An arginine standing out from a face of β-strands is the most distinctive feature of this site: a fixed positive charge among mostly polar and greasy neighbours. It belongs to the C-terminal domain of β-galactosidase from Pediococcus pentosaceus, and the binder is an antibody Fv, with chains VH and VL. The complexes are models and the binding outcomes are predictions drawn from them; nothing here is measured.

Target sequence: MDKYSLRDSQIPFENTDAHLSVQVRQDERQKYYFITNYTDNKQIALFKDSYTEMLSGNSLNGSTTLEPYQVIVATKD

Starting binder: VH: QVQLVQSGAEVKKPGASVKVSCKASGYTFDIFAIHWVRQAPGQGLEWMGNIYIAIGYANYAEKFKNRVTMTRDTSISTAYMELSRLRSDDTAVYYCARHGFSESFHYWGQGTLVTVSS VL: DIVMTQSPLSLPVTPGEPASISCRSSQNLLNTKGKNLLEWYLQKPGQSPQLLIYKASNRASGVPDRFSGSGSGTDFTLKISRVEAEDVGVYYCFQFLQYPLTFGQGTKVEIK

Modelled complex:
Amino acid sequence: MDKYSLRDSQIPFENTDAHLSVQVRQDERQKYYFITNYTDNKQIALFKDSYTEMLSGNSLNGSTTLEPYQVIVATKD
Amino acid sequence: QVQLVQSGAEVKKPGASVKVSCKASGYTFDIFAIHWVRQAPGQGLEWMGNIYIAIGYANYAEKFKNRVTMTRDTSISTAYMELSRLRSDDTAVYYCARHGFSESFHYWGQGTLVTVSS
Amino acid sequence: DIVMTQSPLSLPVTPGEPASISCRSSQNLLNTKGKNLLEWYLQKPGQSPQLLIYKASNRASGVPDRFSGSGSGTDFTLKISRVEAEDVGVYYCFQFLQYPLTFGQGTKVEIK
């Protein structure tokens, strides 16, 4: 099994070439995906499934825009 | 049970810096953001910023952006807020608070009084 | 920035009587799931703030049922059906829809 495929398959959005970093944390309830746009430009995350942004409660499904240096925290629905 | 315990009161002169600590226990520290809120004597609550612990990324209110730094040390489950170039109107109680799962600030520290005087 | 405006700023009350506090936001506080990202806090004298109401109308754990929140969008109300002496303190509304997160000015409730 390709090591890069396993890392890519754990990313909650399908466009893995976007300039977005992802870190994962977990507690007894769920995983939390910390997604950062580390650039001066807007980035788009194309979410694979239905997610919810932890702070705002907004839906994250399909196309989501991250502003420059924006962080969002996604939890899977 | 979740607890946030802050460092003790401080007295500072104008132009100095202060670093307040907030030690967390009772939950997975990395998961939740820590927010800093201050309250000048007789005044309302003022949000200063937060830090996403997992990644060390902070969001600052514009008013404090050039003077505040929020950091953490995950090895001791502790968040920090440092405010530089202190002025007398920075005299306040400084609170840390954790973002709750269904509500924003369910857990608060006990507050840290910072007094800035000549 | 979303400005949160409370009314009244001072509310003298008689124990046993109802009390009502208004909060208006400069922008709609509904998230994409239709939830109002509006909270109410009470700060009793000498204490840290404590959460009373989240998502405009849900009581936090341990909050007596004499407290209720209502409203949507930009206009919100906290009601105390019968004020007790332990309810004195400063009440704050708070939005967490967008950065910077912002509090109302506070409403001081005291026994007259």
């Amino acid at each position: 099994m390709d090591k890069y495929s396993l890392r890519d398959s754990q990313i909650p959005f399908e466009n893995t070439d976007a300039h977005l970093s992802v870190q994962v944390r977990q507690d007894e309830r769920q995983k939390y995906y910390f997604i950062t746009n580390y650039t001066d430009n807007k980035q788009i995350a194309l979410f694979k499934d239905s997610y919810t942004e932890m702070l705002s409660g907004n839906s994250l499904n399909g196309s989501t825009t991250l502003e420059p240096y924006q962080v969002i925290v996604a939890t899977k629905d | 049970q979740v607890q946030l315990v802050q460092s003790g009161a401080e007295v500072k002169k104008p132009g100095a810096s202060v670093k307040v600590s907030c030690k967390a226990s009772g939950y997975t520290f990395d998961i939740f953001a820590i927010h800093w809120v201050r309250q000048a004597p007789g005044q309302g609550l003022e949000w200063m910023g937060n830090i996403y612990i997992a990644i060390g990324y902070a969001n600052y209110a514009e008013k404090f952006k050039n003077r505040v730094t929020m950091t953490r040390d995950t090895s001791i489950s502790t968040a920090y807020m440092e405010l530089s170039r202190l002025r007398s109107d920075d005299t306040a109680v400084y609170y840390c608070a954790r973002h709750g799962f269904s509500e924003s600030f369910h857990y608060w520290g006990q507050g840290t009084l910072v007094t800035v005087s000549s | 920035d979303i400005v949160m405006t409370q009314s009244p700023l001072s509310l003298p009350v008689t124990p046993g009587e109802p009390a009502s506090i208004s909060c208006r936001s400069s922008q709609n506080l509904l998230n994409t799931k239709g939830k109002n990202l509006l909270e109410w806090y009470l700060q009793k004298p000498g204490q840290s703030p404590q959460l009373l109401i989240y998502k405009a109308s849900n009581r936090a754990s341990g909050v007596p049922d004499r407290f209720s929140g209502s409203g949507s969008g930009t206009d919100f109300t906290l009601k105390i059906s019968r004020v007790e002496a332990e309810d004195v303190g400063v009440y704050y509304c708070f939005q967490f829809l967008q950065y910077p997160l912002t509090f109302g000015q506070g409403t001081k409730v005291e026994i007259k």

Residues are numbered sequentially along each chain. The arginine is target R25. In the starting model, VH D30 forms a salt bridge with it, and the backbone of VH A54 hydrogen-bonds to it. Nearby, VH I31 lies against R25, Q26 and Y32, while VH I55 covers Q23, F34 and V71. VH Y52 rests on V71 and V73, and VH Y57 reaches Y69 and V71. VL takes the other side of the site, the stretch from T52 to S59: N31 bonds to the backbone of S56, T32 engages N58 and S59, and K33 bonds to T52. Between the two, the loop residues M54 and L55 meet VH F32, VH H99 and VL Y99.

## Step 1: VH I31M with VL F96V

Introduced together into the template, here the starting design, I31M and F96V are predicted to produce a loss in binding to the target. I31 touches R25, Q26 and Y32; M31 keeps R25, picks up D27 and gives up Q26 and Y32. VL residue 96 only grazes the target, at L55 before and at L55 and S56 after. The bigger change is next door, where D30 loses its salt bridge with R25 and F32 loses M54. Losing that charge pairing probably contributes, but the two replacements are not separated, so neither can be blamed alone. The template stays as it was.

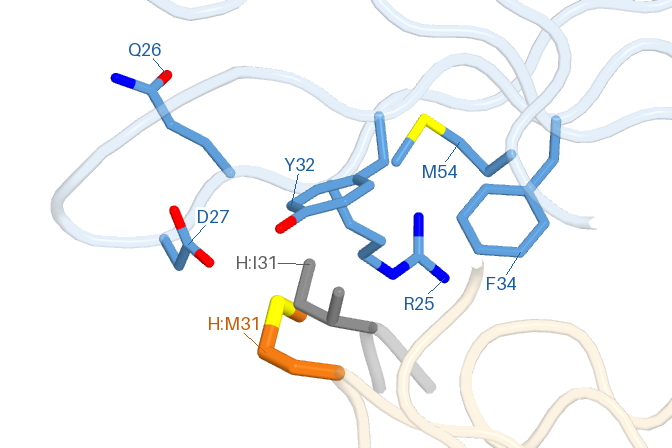
VH I31M near target residues R25, Q26, D27, Y32, F34 and M54, with the old side chain gray, the new one orange and the target blue. These views use one predicted model apiece and draw its polar contacts as dashes; the text goes by what most predictions agree on, which may be fewer bonds.

## Step 2: VL T32N

If T32N is made, the binder is predicted to bind the target better. T32 sits in CDR-L1 over N58 and S59. Its backbone bonds to N58, and its side chain bonds both to N58 and to the backbone of S59. N32 keeps the backbone bond and the side-chain bond to S59, gives up the side-chain bond to N58, and now lies against S59 as well as N58. A likely reason is that asparagine, a little larger and still polar, covers more of this polar patch. N32 enters the template.

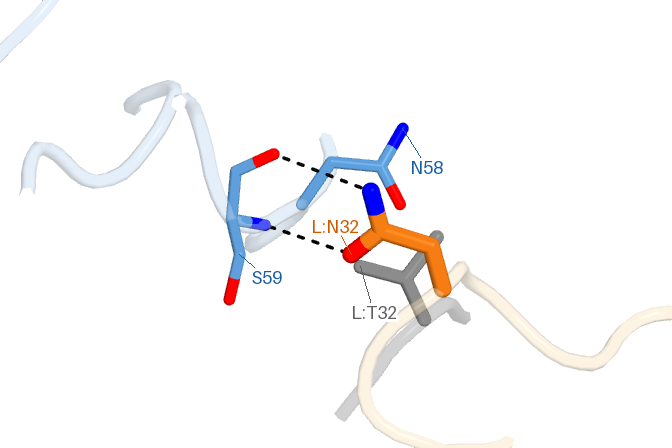
VL T32N beside target residues N58 and S59.

## Step 3: VH I31P with VL F96L

Together, I31P and F96L make binding weaker than the template's, by prediction. In the current template I31 leans only on Y32, and P31 does the same. L96 grazes L55 and S56 where F96 grazed L55 alone, and VH T28 gains a contact with D27. Nothing in these contacts accounts for the loss. Proline restricts the backbone, which may matter in a CDR loop, but that is a guess, and the pair again leaves the two effects mixed. The template is unchanged.

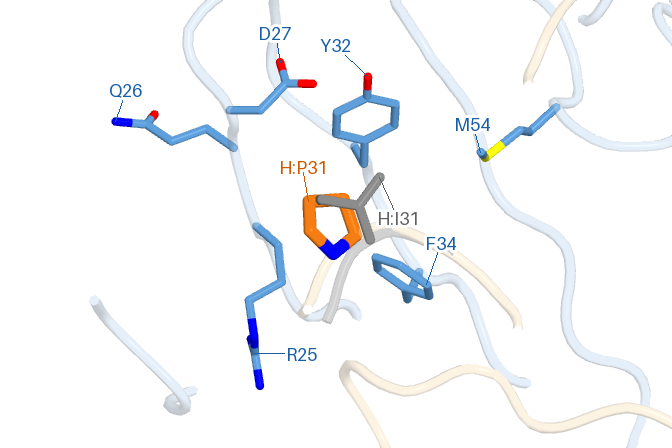
VH I31P near target residues R25, Q26, D27, Y32, F34 and M54.

## Step 4: VH T28I

If I had to sum up T28I in a word, it'd be neutral, at least as predicted against the template. T28, at the edge of CDR-H1, just reaches Q26 and D27. I28 settles more firmly against D27 but no longer touches Q26. An aliphatic side chain has no charge or polar group to offer an aspartate, which may be why the closer contact brings no predicted benefit. T28 remains in the template.

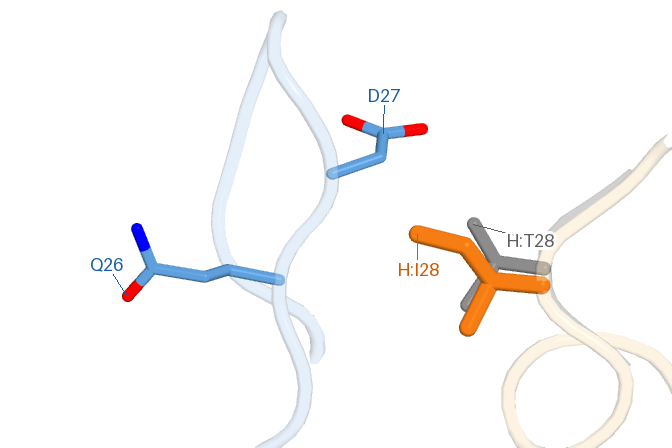
VH T28I beside target residues Q26 and D27.

## Step 5: VH T28I with VH I55V

Note re T28I combined with I55V: the pair is predicted to improve affinity for the target over the template. I28 makes the same contact with D27 as in the previous step. V55, in CDR-H2, touches exactly what I55 touched: Q23, F34 and V71. T28I was neutral alone on this same template, so the gain depends on I55V, either by itself or in combination with I28. The contact pattern does not show why; valine is simply a smaller side chain of the same greasy kind. Both replacements are carried forward.

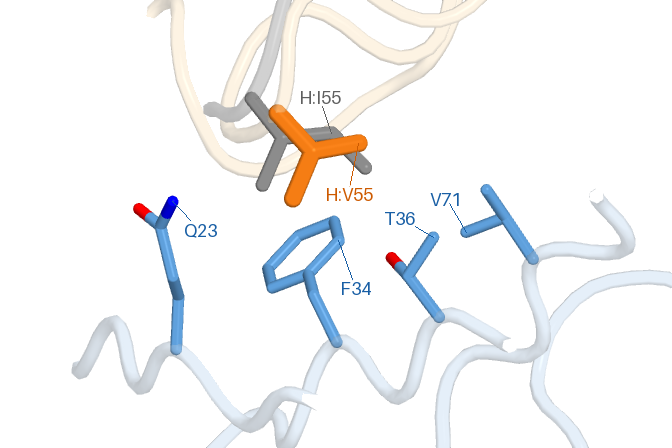
VH I55V among target residues Q23, F34, T36 and V71.

## Step 6: VH D30I

The predicted binding call for D30I against the target is a loss relative to the template, and a large one. D30 both touches R25 and forms a salt bridge with it. I30 still lies against R25, but the salt bridge is gone. VL Y99 gains a contact with L55, which does not make up the difference. The inference is simple: isoleucine has no negative charge to pair with the arginine. D30 stays.

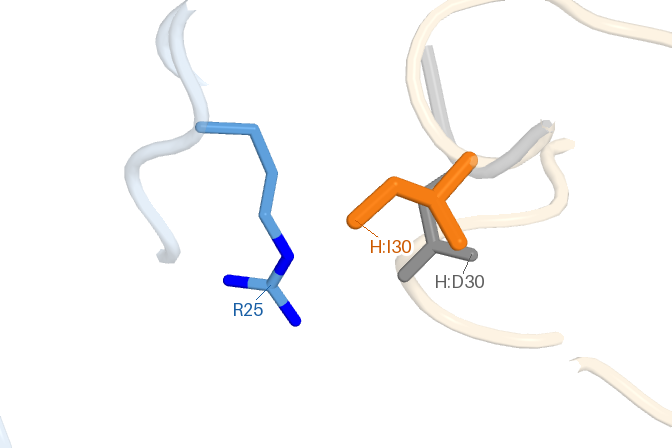
VH D30I facing target residue R25.

## Step 7: VH Y52F with VL K33L

Introduced into the template as a pair, Y52F and K33L are predicted to produce a loss in binding to the target. On VH, Y52 rests on V71 and V73; F52 keeps both and adds L55. On VL, K33 bonds to T52 and lies against S59, whereas L33 keeps only the contact with S59. The lost polar bond at T52 is the likelier cause, since F52 gives up no listed contact, but the pair does not prove it. The template stands.

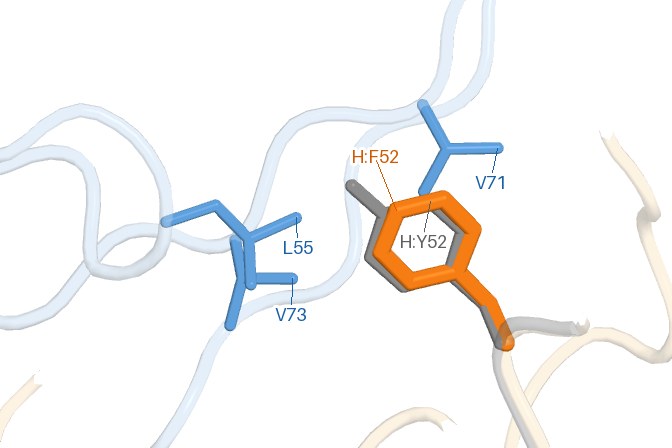
VH Y52F beside target residues L55, V71 and V73.

## Step 8: VL N32L

If N32L is made, the binder is predicted to bind the target much worse than the template does. The backbone bond to N58 survives, as does the contact with N58. What disappears is everything at S59: the side-chain bond to its backbone and the packing against it. K33 gains a contact with G57. Leucine is close to asparagine in size but cannot hydrogen-bond through its side chain, which probably explains much of the loss. N32 is kept.

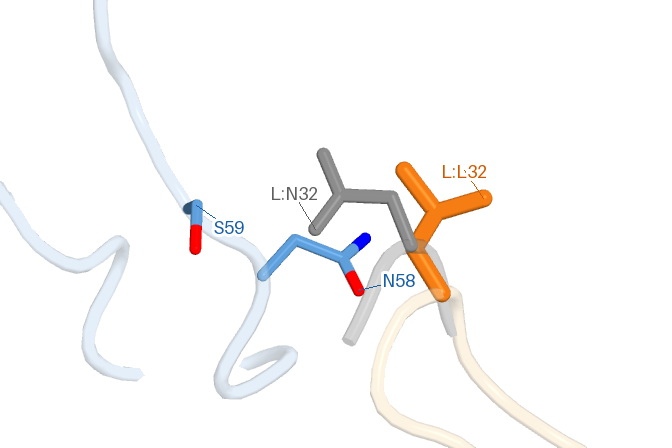
VL N32L beside target residues N58 and S59.

## Step 9: VH Y52W

Y52W makes binding no different from the template's, by prediction. Y52 lies on V71 and V73; W52 keeps both and extends to F34 and L55, while VH H99 gains M54. The extra contacts earn no predicted improvement, and the model does not show what offsets them. Y52 remains.

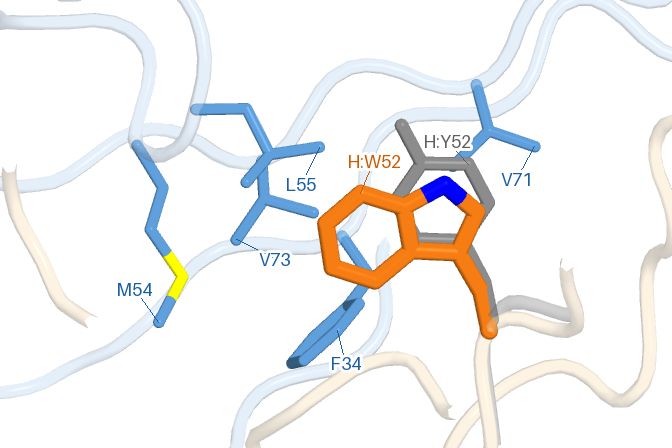
VH Y52W among target residues F34, M54, L55, V71 and V73.

## Step 10: VL N32M

If I had to sum up N32M in a word, it'd be worse, with a wide predicted gap to the template. The contacts change as they did for leucine: the backbone bond and the contact at N58 persist, both interactions with S59 go, and K33 touches G57. Methionine is flexible and greasy, and it too lacks a side chain suited to hydrogen-bonding with S59. N32 is kept again.

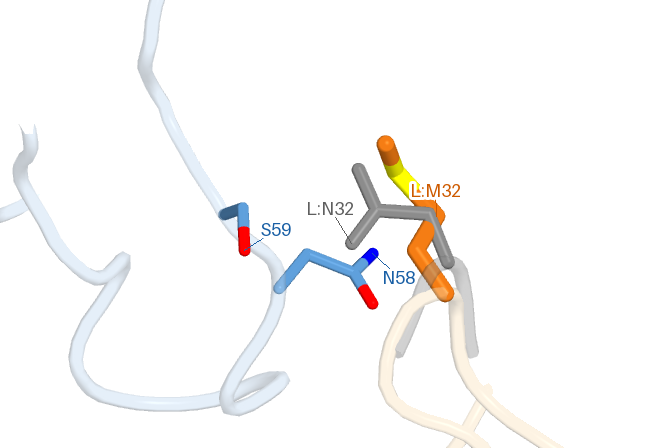
VL N32M beside target residues N58 and S59.

## Step 11: VL N32Y

Note re N32Y: it is predicted to weaken affinity for the target severely compared with the template. N32 bonds to N58 and S59 and lies against both. Y32 is not placed reliably by the model, so its contacts cannot be read. Tyrosine does have a polar group, so polarity alone is not enough here; its bulk may be the problem. The template does not change.

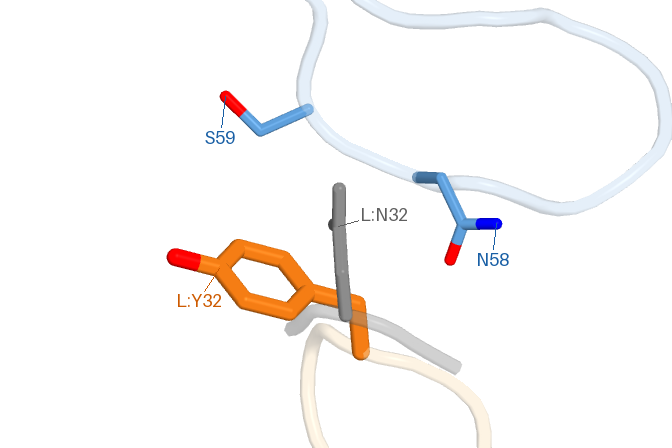
VL N32Y beside target residues N58 and S59.

## Step 12: VL N31Q with VL Y99M

The predicted binding call for N31Q with Y99M is a loss against the template, again a large one. N31 bonds through its side chain to the backbone of S56; Q31 keeps that bond and adds one to the backbone of G57. Y99 grazes L55, while M99 has no lasting contact with the target. Losing so light a touch hardly explains a drop of this size, and the pair does not show which replacement is responsible. Both original residues stay.

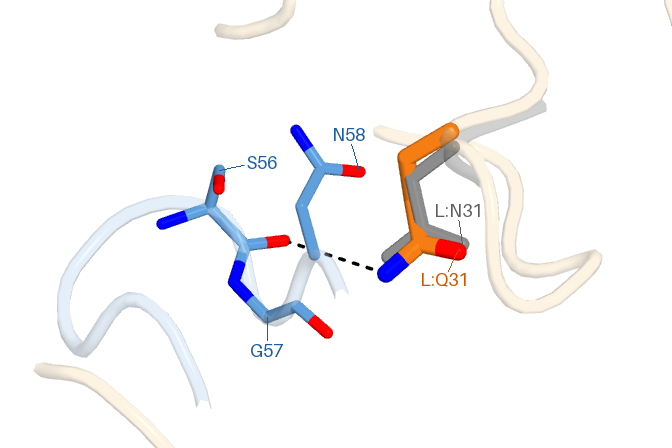
VL N31Q beside target residues S56, G57 and N58.

## Step 13: VH G100N

Introduced into the template, G100N is predicted to produce a gain in binding to the target. G100, in CDR-H3, makes no lasting contact. N100 lies against M54, and the neighbouring F101 gains a backbone-to-backbone hydrogen bond with L55. Presumably the gain comes from having a side chain where glycine has none, along with the new bond beside it. N100 joins the template.

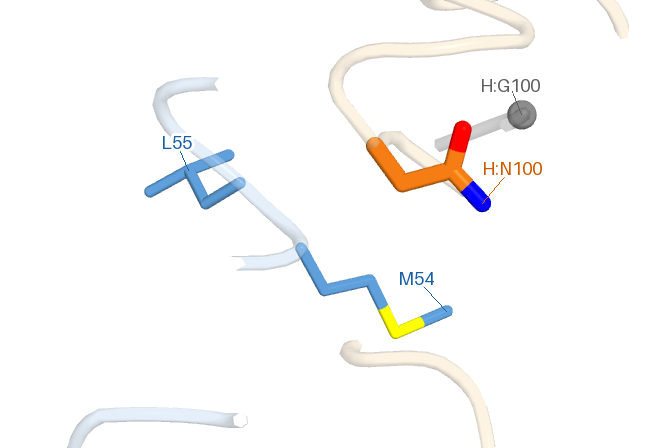
VH G100N near target residues M54 and L55, with the old binder laid onto the new pose.

## Step 14: VH I28N

If I28N is made, the binder is predicted to bind the target as well as the template does, no better and no worse. I28 lies against D27; N28 leaves it and bonds through its side chain to the backbone of Q26. One modest contact seems to be traded for another. I28 stays.

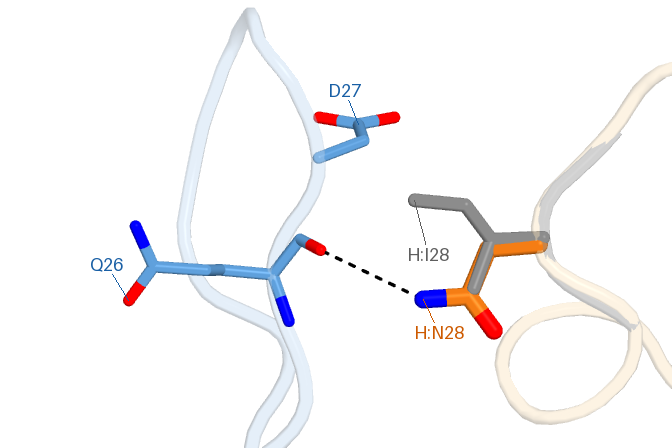
VH I28N beside target residues Q26 and D27.

## Step 15: VL N32Y with VL Y99N

Together, N32Y and Y99N make binding far weaker than the template's, by prediction. N32 holds N58 and S59, and Y99 grazes L55; neither Y32 nor N99 is placed reliably. N32Y already brought a large predicted loss alone, so it may account for this one, and the effect of Y99N remains unknown. The template is unchanged.

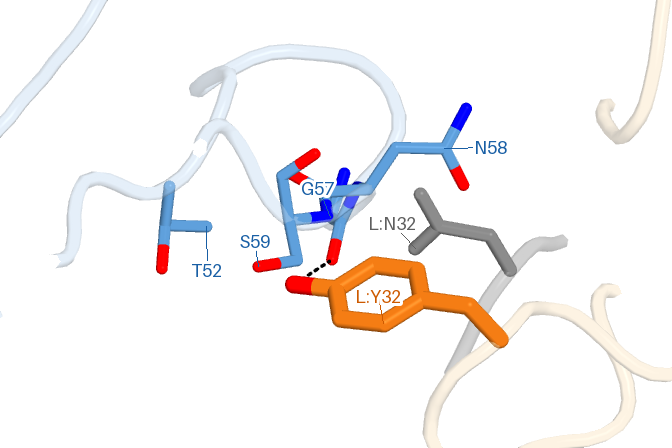
VL N32Y near target residues T52, G57, N58 and S59.

## The final design

The best design is the template left by step 13. It carries VL T32N and VH T28I, I55V and G100N, and is predicted to bind far better than the starting design.

Final binder: VH: QVQLVQSGAEVKKPGASVKVSCKASGYIFDIFAIHWVRQAPGQGLEWMGNIYIAVGYANYAEKFKNRVTMTRDTSISTAYMELSRLRSDDTAVYYCARHNFSESFHYWGQGTLVTVSS VL: DIVMTQSPLSLPVTPGEPASISCRSSQNLLNNKGKNLLEWYLQKPGQSPQLLIYKASNRASGVPDRFSGSGSGTDFTLKISRVEAEDVGVYYCFQFLQYPLTFGQGTKVEIK

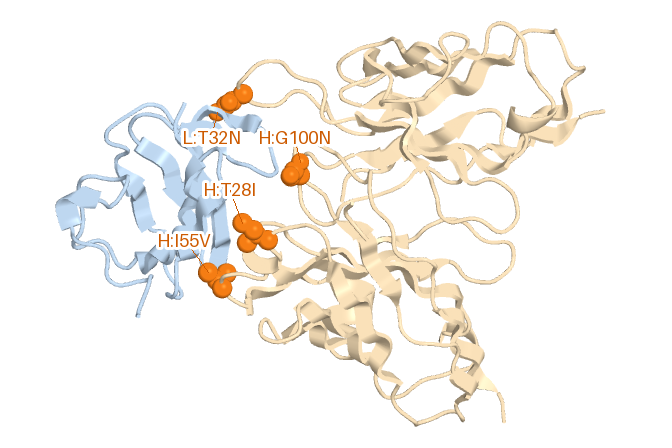
The whole final complex, target pale blue and binder pale orange, with the side chains that differ from the start as orange spheres.

## What this target wants from a binder

The predictions favor an acidic side chain opposite R25. VH D30 fills that role, and a greasy replacement there costs a great deal. At VL 32, facing N58 and S59, they favor asparagine: threonine is weaker, and leucine, methionine and tyrosine are much worse, so the side chain should be polar and compact.

Over V71 and V73, VH 52 suits an aromatic residue, with tyrosine and tryptophan predicted equal. VH 55, against Q23, F34 and V71, suits a small branched aliphatic; valine looks better than isoleucine, though it was seen only alongside T28I. Near M54, asparagine at VH 100 is preferred to glycine. VH 28 is permissive: threonine and isoleucine come out level, as do isoleucine and asparagine.

Other lessons are less certain because replacements came in pairs. Keeping isoleucine at VH 31, lysine at VL 33, and asparagine and tyrosine at VL 31 and 99 is the cautious choice. Above all, the predictions advise against giving up the charge at R25 or the polar contacts at S59 for greasy surface.